Engineer: The target is a cupin domain-containing protein from Spirochaetota: MIKKKNEMVTSVREKMRGGNGSVLATSLMDEGTIAHCRLFSELKLEKGCSIGQHDHVNETEYYLITGGQGIVTEADGEKTVSAGDLVITGGGASHAIRNEGDEPLTFIALIILD

The starting antibody Fv is: VH: EVQLVQSGAEVKKPGSSVKVSCKASGGISRSLDDSWVRQAPGQGLEWMGGIDYLFGTTNYAQKFQGRVTITADESTSTAYMELSSLRSEDTAVYYCARRYYLPDEAPSWGQGTLVTVSS VL: NFMLTQPHSVSESPGKTVTISCTRSSGNIGKSKVYWYQQRPGSAPTTVIYRNDKRSSGVPDRFSGSIDSSSNSASLTISGLKTEDEADYYCQSSDNNLGLVVFGGGTKLTVL

Modelled complex:
Amino acid sequence: MIKKKNEMVTSVREKMRGGNGSVLATSLMDEGTIAHCRLFSELKLEKGCSIGQHDHVNETEYYLITGGQGIVTEADGEKTVSAGDLVITGGGASHAIRNEGDEPLTFIALIILD
Amino acid sequence: EVQLVQSGAEVKKPGSSVKVSCKASGGISRSLDDSWVRQAPGQGLEWMGGIDYLFGTTNYAQKFQGRVTITADESTSTAYMELSSLRSEDTAVYYCARRYYLPDEAPSWGQGTLVTVSS
Amino acid sequence: NFMLTQPHSVSESPGKTVTISCTRSSGNIGKSKVYWYQQRPGSAPTTVIYRNDKRSSGVPDRFSGSIDSSSNSASLTISGLKTEDEADYYCQSSDNNLGLVVFGGGTKLTVL
Repeated sequence: MIKKKNEMVTSVREKMRGGNGSVLATSLMDEGTIAHCRLFSELKLEKGCSIGQHDHVNETEYYLITGGQGIVTEADGEKTVSAGDLVITGGGASHAIRNEGDEPLTFIALIILD
Repeated sequence: EVQLVQSGAEVKKPGSSVKVSCKASGGISRSLDDSWVRQAPGQGLEWMGGIDYLFGTTNYAQKFQGRVTITADESTSTAYMELSSLRSEDTAVYYCARRYYLPDEAPSWGQGTLVTVSS
Repeated sequence: NFMLTQPHSVSESPGKTVTISCTRSSGNIGKSKVYWYQQRPGSAPTTVIYRNDKRSSGVPDRFSGSIDSSSNSASLTISGLKTEDEADYYCQSSDNNLGLVVFGGGTKLTVL
């Protein structure tokens, strides 16, 4: 089976998790179609956009960075991420991510339930 | 099964505000979103707004923008809807509806909260 | 925004089949999920069909939902009609780009 890009739905999410600006969310698979998976989407943040600080309880979120640079805020501080990097947040830990760069920040977001 | 229990009926004066709560009882299911829907006497269902727990955003129908505030306390599985500047036309039964992320769980509806706006 | 149009009322005899339509005025109905709610007089709505074609727990298999992309519509079909099916029925869909929810105007089903 191949799901074509034109079958995927993109939505704009303003102030996601209390962040700044907009996040473009492209649903790669419909919600509830993958066992134990709460989110499988491509997220895109233009310059100045962010996802606000939030935690993940009884689940783990993975960000696989596919383009641009981001700044991830974890409990112990800020860290720069770039294409190929994997951000892993679970077990009650929290994170935020923002784009202060000139290029779009893109990543695959995957949430797996415990 | 999860049941949504709403706060009790209220009688309000024009110009005041009302805040209705919606809390899950029984089993705990992870919520995808909550919607607030009202039904005036003899009328159909009207969506007012909702809160999305996956993306942490709220959206409001244009008709209610500026008068409605939807919030939630995820630790208690409770959602709230506050409607301000009440008028007689706001007399209705107010429902919460909760969607769940699991594909085999149908949305739940609360029992409804009658709000009567009278002088 | 878009609208969902339902017939105001439908009626049919016990044992027969009825189909309630829900037509979307703009955008592709297949790009979002359609829900069907049943509301009996004096009661809160209950979900009978969710995510286009899935029956809620306890809903008889004579209730079914379908999508027709060519007519940009959804349908609720109730076969083997019983007097207890007499209710108002609402369809619901969403605008994924704006995060908005839309209800149809409702259909009163009478079982004669």

Analyst: None of these binders has been made or assayed, so every structure and binding effect is a prediction.

Engineer: The first swap is HC G56W, numbering sequentially along the heavy (HC) and light (LC) chains. This CDR-H2 glycine only grazes target K15 and R17. What happens?

Analyst: Computed binding goes down. The tryptophan rests against target R17, but contacts elsewhere with target A25, G32 and E31 are lost, suggesting that the big ring shifts the fit. The starting design remains the parent sequence.

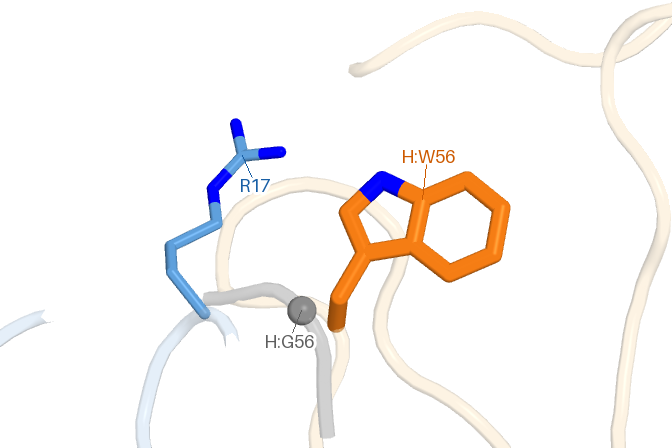
HC G56W beside target R17, with the old side chain gray, the new one orange and target residues blue. Dashes in these pictures mark polar contacts in a single prediction; the discussion ignores those that don't recur across predictions.

Engineer: And HC G56L, at the same glycine?

Analyst: It is predicted to be harmless, but brings no gain and is not kept. Leucine also lies against target R17, and is probably easier to accommodate than tryptophan.

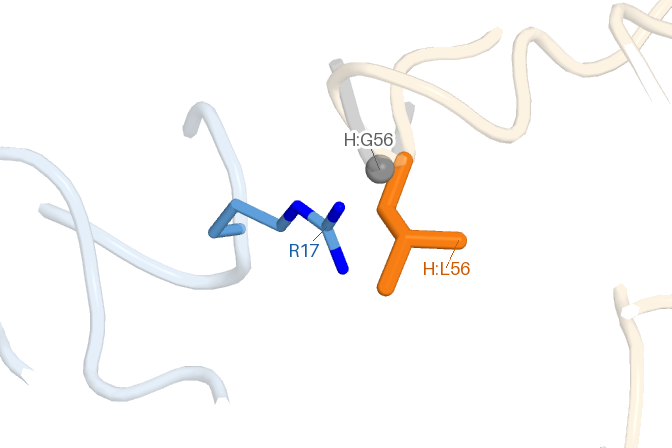
HC G56L beside target R17.

Engineer: This step combines HC L32H with LC K31R, N97Q and G99V. HC L32 brushes target E31, LC K31 hydrogen-bonds to the target N6 backbone, LC N97 skims target T10 through V12, and LC G99 has no stable contact.

Analyst: The combination comes out ahead in the prediction and becomes the parent sequence. LC R31 bonds to the backbones of target N6 and E7, LC Q97 pairs backbone to backbone with target V12, and LC V99 leans on target R13. HC H32 has no lasting contact, while the unchanged HC R30 gains a salt bridge to target D55. A closer light-chain fit may explain the gain, but no single swap can be credited.

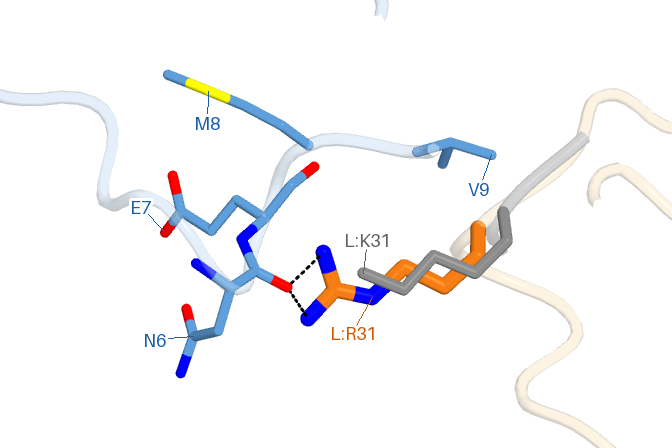
LC K31R with target N6, E7, M8 and V9.

Engineer: What about HC F55D? The phenylalanine sits against target R13, M16 and L39, and shares a backbone hydrogen bond with target R17.

Analyst: It is predicted to bind far worse and is dropped. No reliable bound arrangement emerges. A small, charged aspartate probably cannot replace a ring covering methionine, leucine and the nonpolar stretch of an arginine.

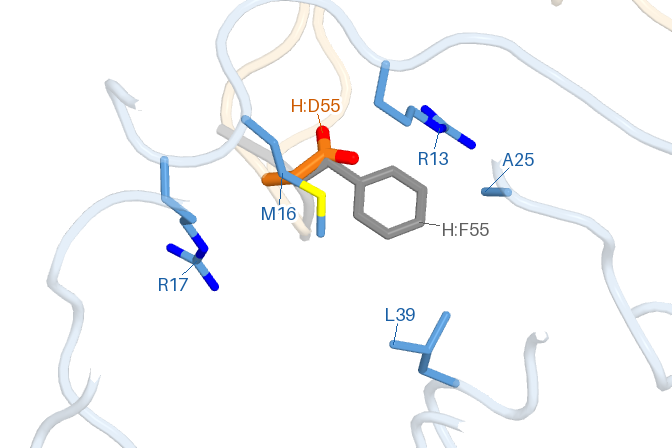
HC F55D with target R13, M16, R17, A25 and L39.

Engineer: Next is HC R30W, in CDR-H1. The arginine forms salt bridges with target D55 and E59, bonds to that aspartate's backbone, and lies against the similarly charged target R17.

Analyst: Computed binding goes down sharply, so arginine stays. The variant cannot be placed with confidence, but losing the positive charge beside two acidic residues is a plausible cause, perhaps compounded by the ring's bulk.

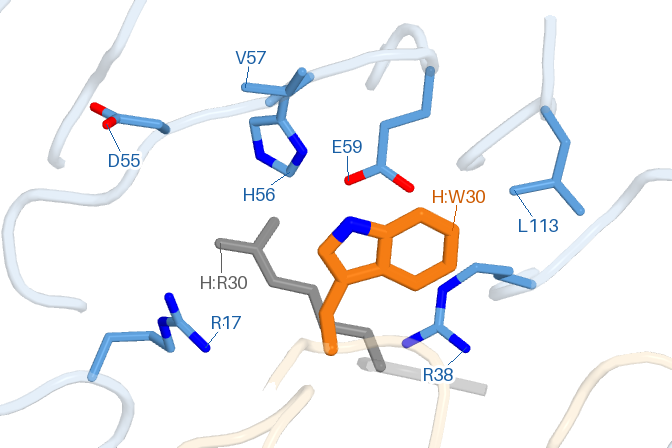
HC R30W with target residues including R17, R38, D55 and E59.

Engineer: How does HC S29F fare next door? That serine has no persistent contact with the target.

Analyst: It comes out level in the prediction and is not carried forward. Phenylalanine finds no steady partner either. Some contacts shift elsewhere, but this position seems to contribute little.

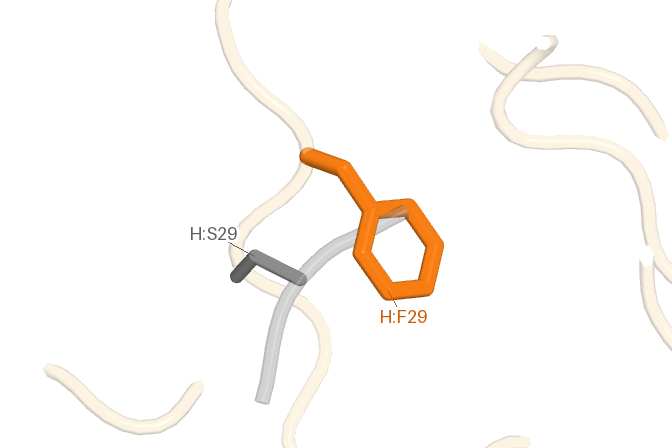
HC S29F, with the old binder overlaid on the new pose and no target residue near enough to draw.

Engineer: Now HC F55K and Y101K come with LC N96D and V99Y. HC F55 covers target R13, M16 and L39, while HC Y101 touches target E31. LC N96 meets target V9, and LC V99 meets target R13.

Analyst: This is a much poorer predicted binder, with no dependable pose, and all four swaps are discarded. Losing the HC F55 ring is a reasonable suspect given the aspartate result, though the effects cannot be separated.

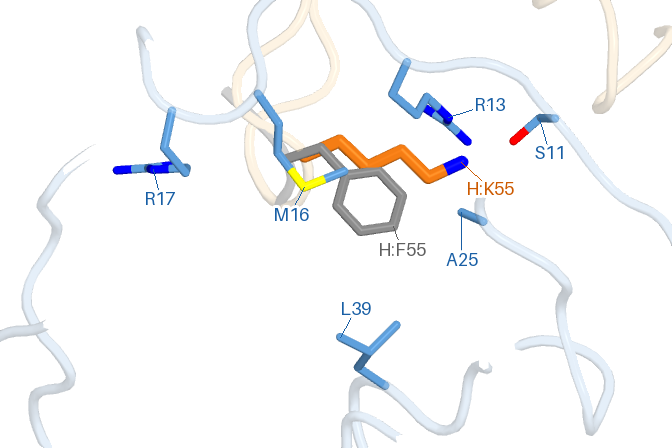
HC F55K overlaid on the earlier design's pose, with target S11, R13, M16, R17, A25 and L39.

Engineer: Take HC R30S and Y101F with LC R31K and Q97S. Beforehand, HC R30 pairs with target D55 and E59, HC Y101 touches target E31, LC R31 bonds to target N6 and E7, and LC Q97 bonds to target V12.

Analyst: The set comes out behind in the prediction and is not kept. HC S30 hydrogen-bonds to target E59 and R38, and HC F101 touches target E31 and R38. LC K31 retains only the target N6 bond, while LC S97 takes over from LC V99 against target R13. The lost salt bridges and backbone bonds may together outweigh the new contacts.

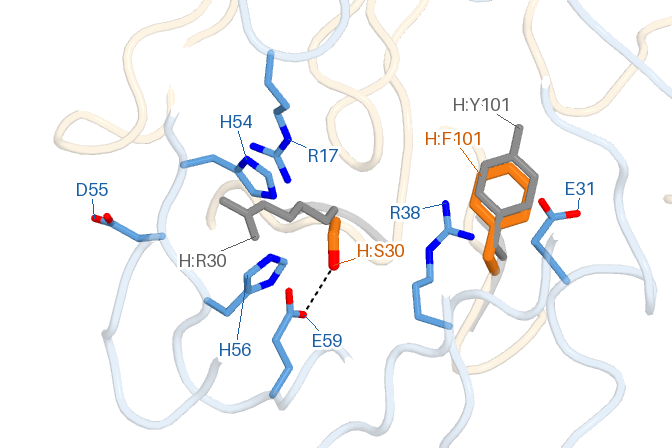
HC R30S and Y101F with target R17, E31, R38, H54, D55, H56 and E59.

Engineer: What does LC Q97H do alone? This CDR-L3 glutamine makes the backbone bond with target V12.

Analyst: It is predicted to be harmful, so glutamine stays. Histidine hydrogen-bonds to target R13 and E31 but gives up target V12. The loop apparently settles differently, showing how a side-chain swap can cost a backbone bond.

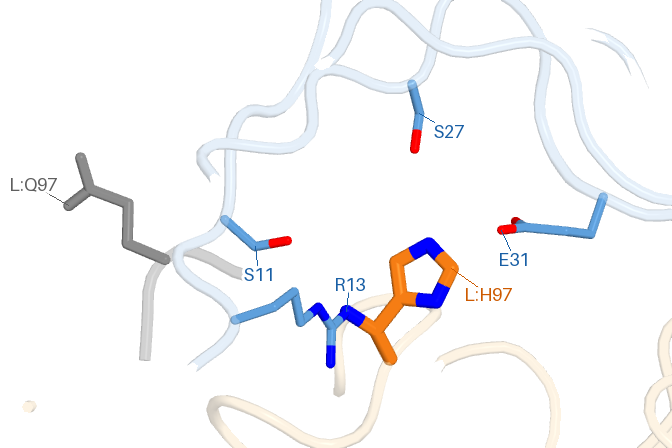
LC Q97H, with the old binder overlaid on the new pose, near target S11, R13, S27 and E31.

Engineer: And its neighbor, LC N96L? The asparagine rests against target V9.

Analyst: Computed binding goes up, and the swap joins the parent sequence. Leucine touches the same valine. A nonpolar side chain probably suits that partner better than an amide, which must shed water to pack there.

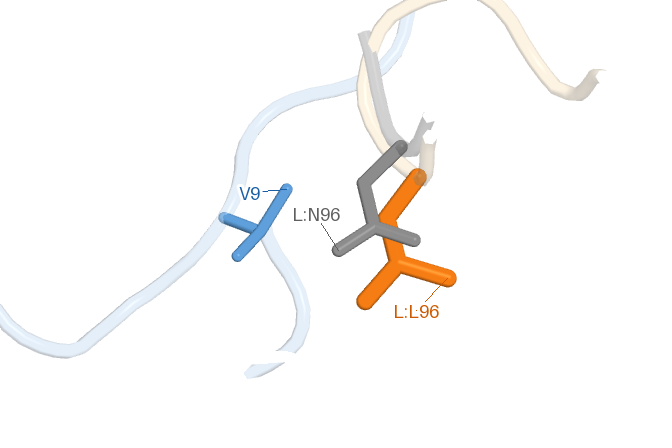
LC N96L beside target V9.

Engineer: HC F55D comes up on this new background, where the ring still contacts target R13, M16 and L39.

Analyst: The variant is predicted to bind worse and is set aside. This time it has a defined pose: aspartate forms a salt bridge with target R13, touches target M16 and keeps the target R17 backbone bond, but no longer reaches target L39. Even a matched charge seems a poor trade for the ring's packing.

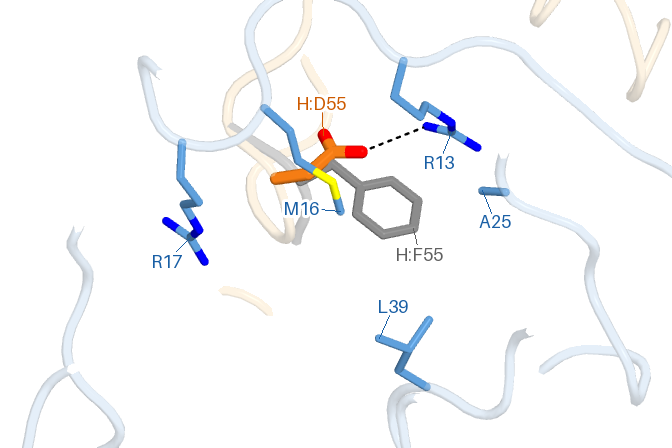
HC F55D among target R13, M16, R17, A25 and L39.

Engineer: How about HC R30Y? The arginine now lies along target R17 and R38 while bridging to target D55 and E59.

Analyst: It comes out behind in the prediction, leaving the parent sequence unchanged. Tyrosine fits against target R17, H56 and E59 and makes hydrogen bonds, including one to the target D55 backbone. Those neutral contacts apparently do not make up for the salt bridges.

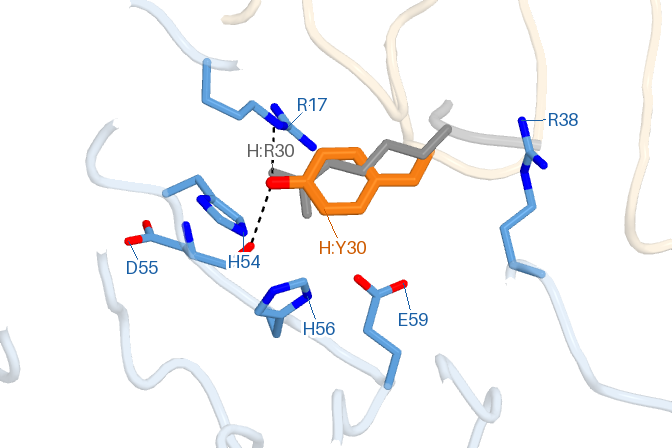
HC R30Y with target R17, R38, H54, D55, H56 and E59.

Engineer: HC F55V puts a different nonpolar residue where the ring meets target R13, M16 and L39. What follows?

Analyst: Computed binding goes down steeply, and phenylalanine is retained. There is no trustworthy pose to inspect, but valine is probably too short to span the patch. Being nonpolar does not appear to be enough.

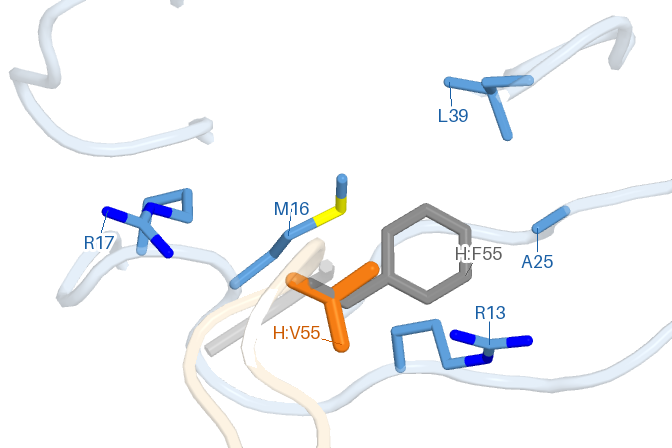
HC F55V with target R13, M16, R17, A25 and L39.

Engineer: HC E105D shortens a CDR-H3 glutamate that has no regular target contact.

Analyst: That gives a better predicted binder, which becomes the parent sequence. Aspartate has no stable contact either, though HC L54 now touches target E31 and HC F55 regains target A25. The effect may be indirect, since contacts at the swapped position do not explain it.

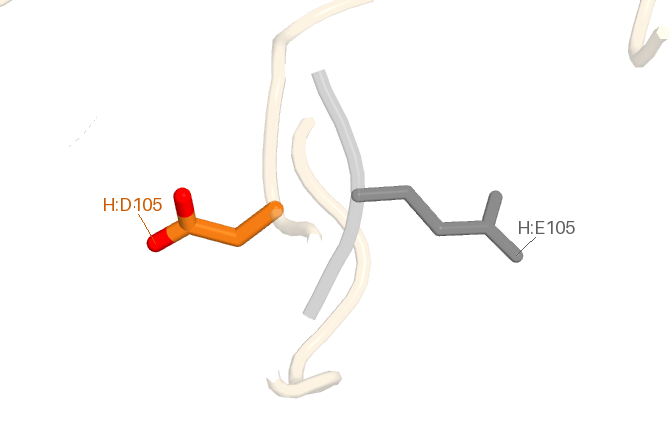
HC E105D, with the old binder overlaid on the new pose and no target residue within drawing range.

Engineer: What does LC Q97H do here, with the glutamine still bonded to the target V12 backbone?

Analyst: It is predicted to be very harmful and is dropped. No convincing pose is found this time. Disturbing the backbone pairing would fit both histidine results.

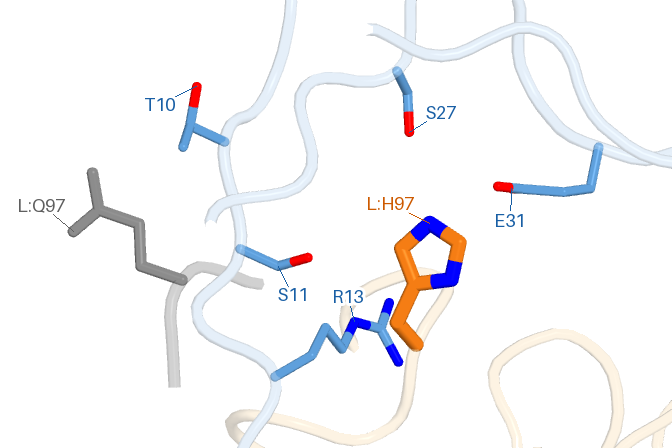
LC Q97H overlaid on the earlier design's pose, with target T10, S11, R13, S27 and E31.

Engineer: This step joins HC G56R and L102Y with LC R31N and L96N. HC G56 now shares a backbone bond with target R17, and HC L102 grazes target G32. LC R31 bonds to target N6, and LC L96 sits against target V9.

Analyst: The variant comes out far behind in the prediction, and nothing is kept. Its placement is too uncertain to assign contacts. It undoes the favorable LC leucine swap, but any of the other three could also contribute.

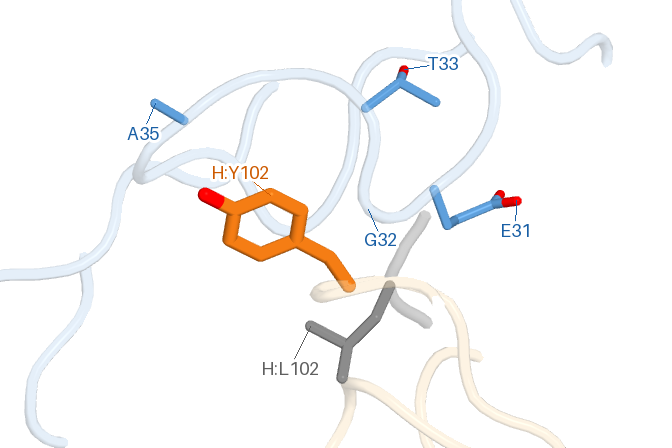
HC L102Y overlaid on the earlier design's pose, with target E31, G32, T33 and A35.

Engineer: And HC R30Y on the current parent sequence? The arginine still touches target R17 and R38 and pairs with target D55 and E59.

Analyst: It is predicted to bind much worse, so arginine remains. Tyrosine now contacts only target R38. Losing the acidic partners without the earlier substitute contacts may explain the larger drop.

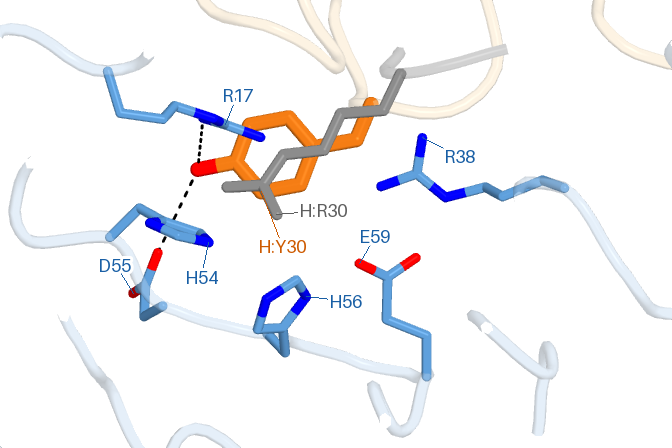
HC R30Y near target R17, R38, H54, D55, H56 and E59.

Engineer: Which design is best overall?

Analyst: The one carrying HC L32H and E105D with LC K31R, N96L, N97Q and G99V. It is predicted to bind far better than the start, with a confidently modelled interface: VH: EVQLVQSGAEVKKPGSSVKVSCKASGGISRSHDDSWVRQAPGQGLEWMGGIDYLFGTTNYAQKFQGRVTITADESTSTAYMELSSLRSEDTAVYYCARRYYLPDDAPSWGQGTLVTVSS VL: NFMLTQPHSVSESPGKTVTISCTRSSGNIGRSKVYWYQQRPGSAPTTVIYRNDKRSSGVPDRFSGSIDSSSNSASLTISGLKTEDEADYYCQSSDLQLVLVVFGGGTKLTVL

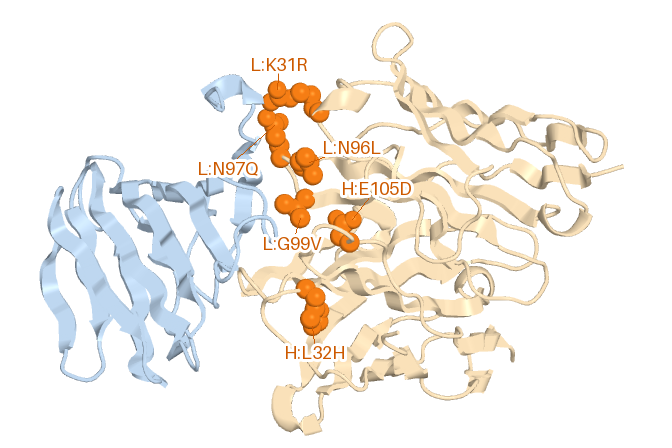
The final complex, with the target pale blue, the binder pale orange and side chains that differ from the start as orange spheres.

Engineer: So what does this target want from a binder?

Analyst: The predictions favor two heavy-chain anchors: a long, positive arginine at HC 30 for target D55 and E59, and a broad, nonpolar phenylalanine at HC 55 over target R13, M16, A25 and L39. Around them, HC D52 pairs with target R13, and the CDR-H2 backbone holds target R17.

On the light chain, they favor leucine at LC 96 against target V9, and glutamine at LC 97 with its backbone paired to target V12. LC R31 and V99 add contacts, though their separate value is unknown. Aspartate is preferred to glutamate at HC 105 despite making no steady contact.

The predictions argue against small or charged residues at HC 55, aromatics at HC 30, tryptophan at HC 56 and histidine at LC 97, even when those replacements form new contacts of their own.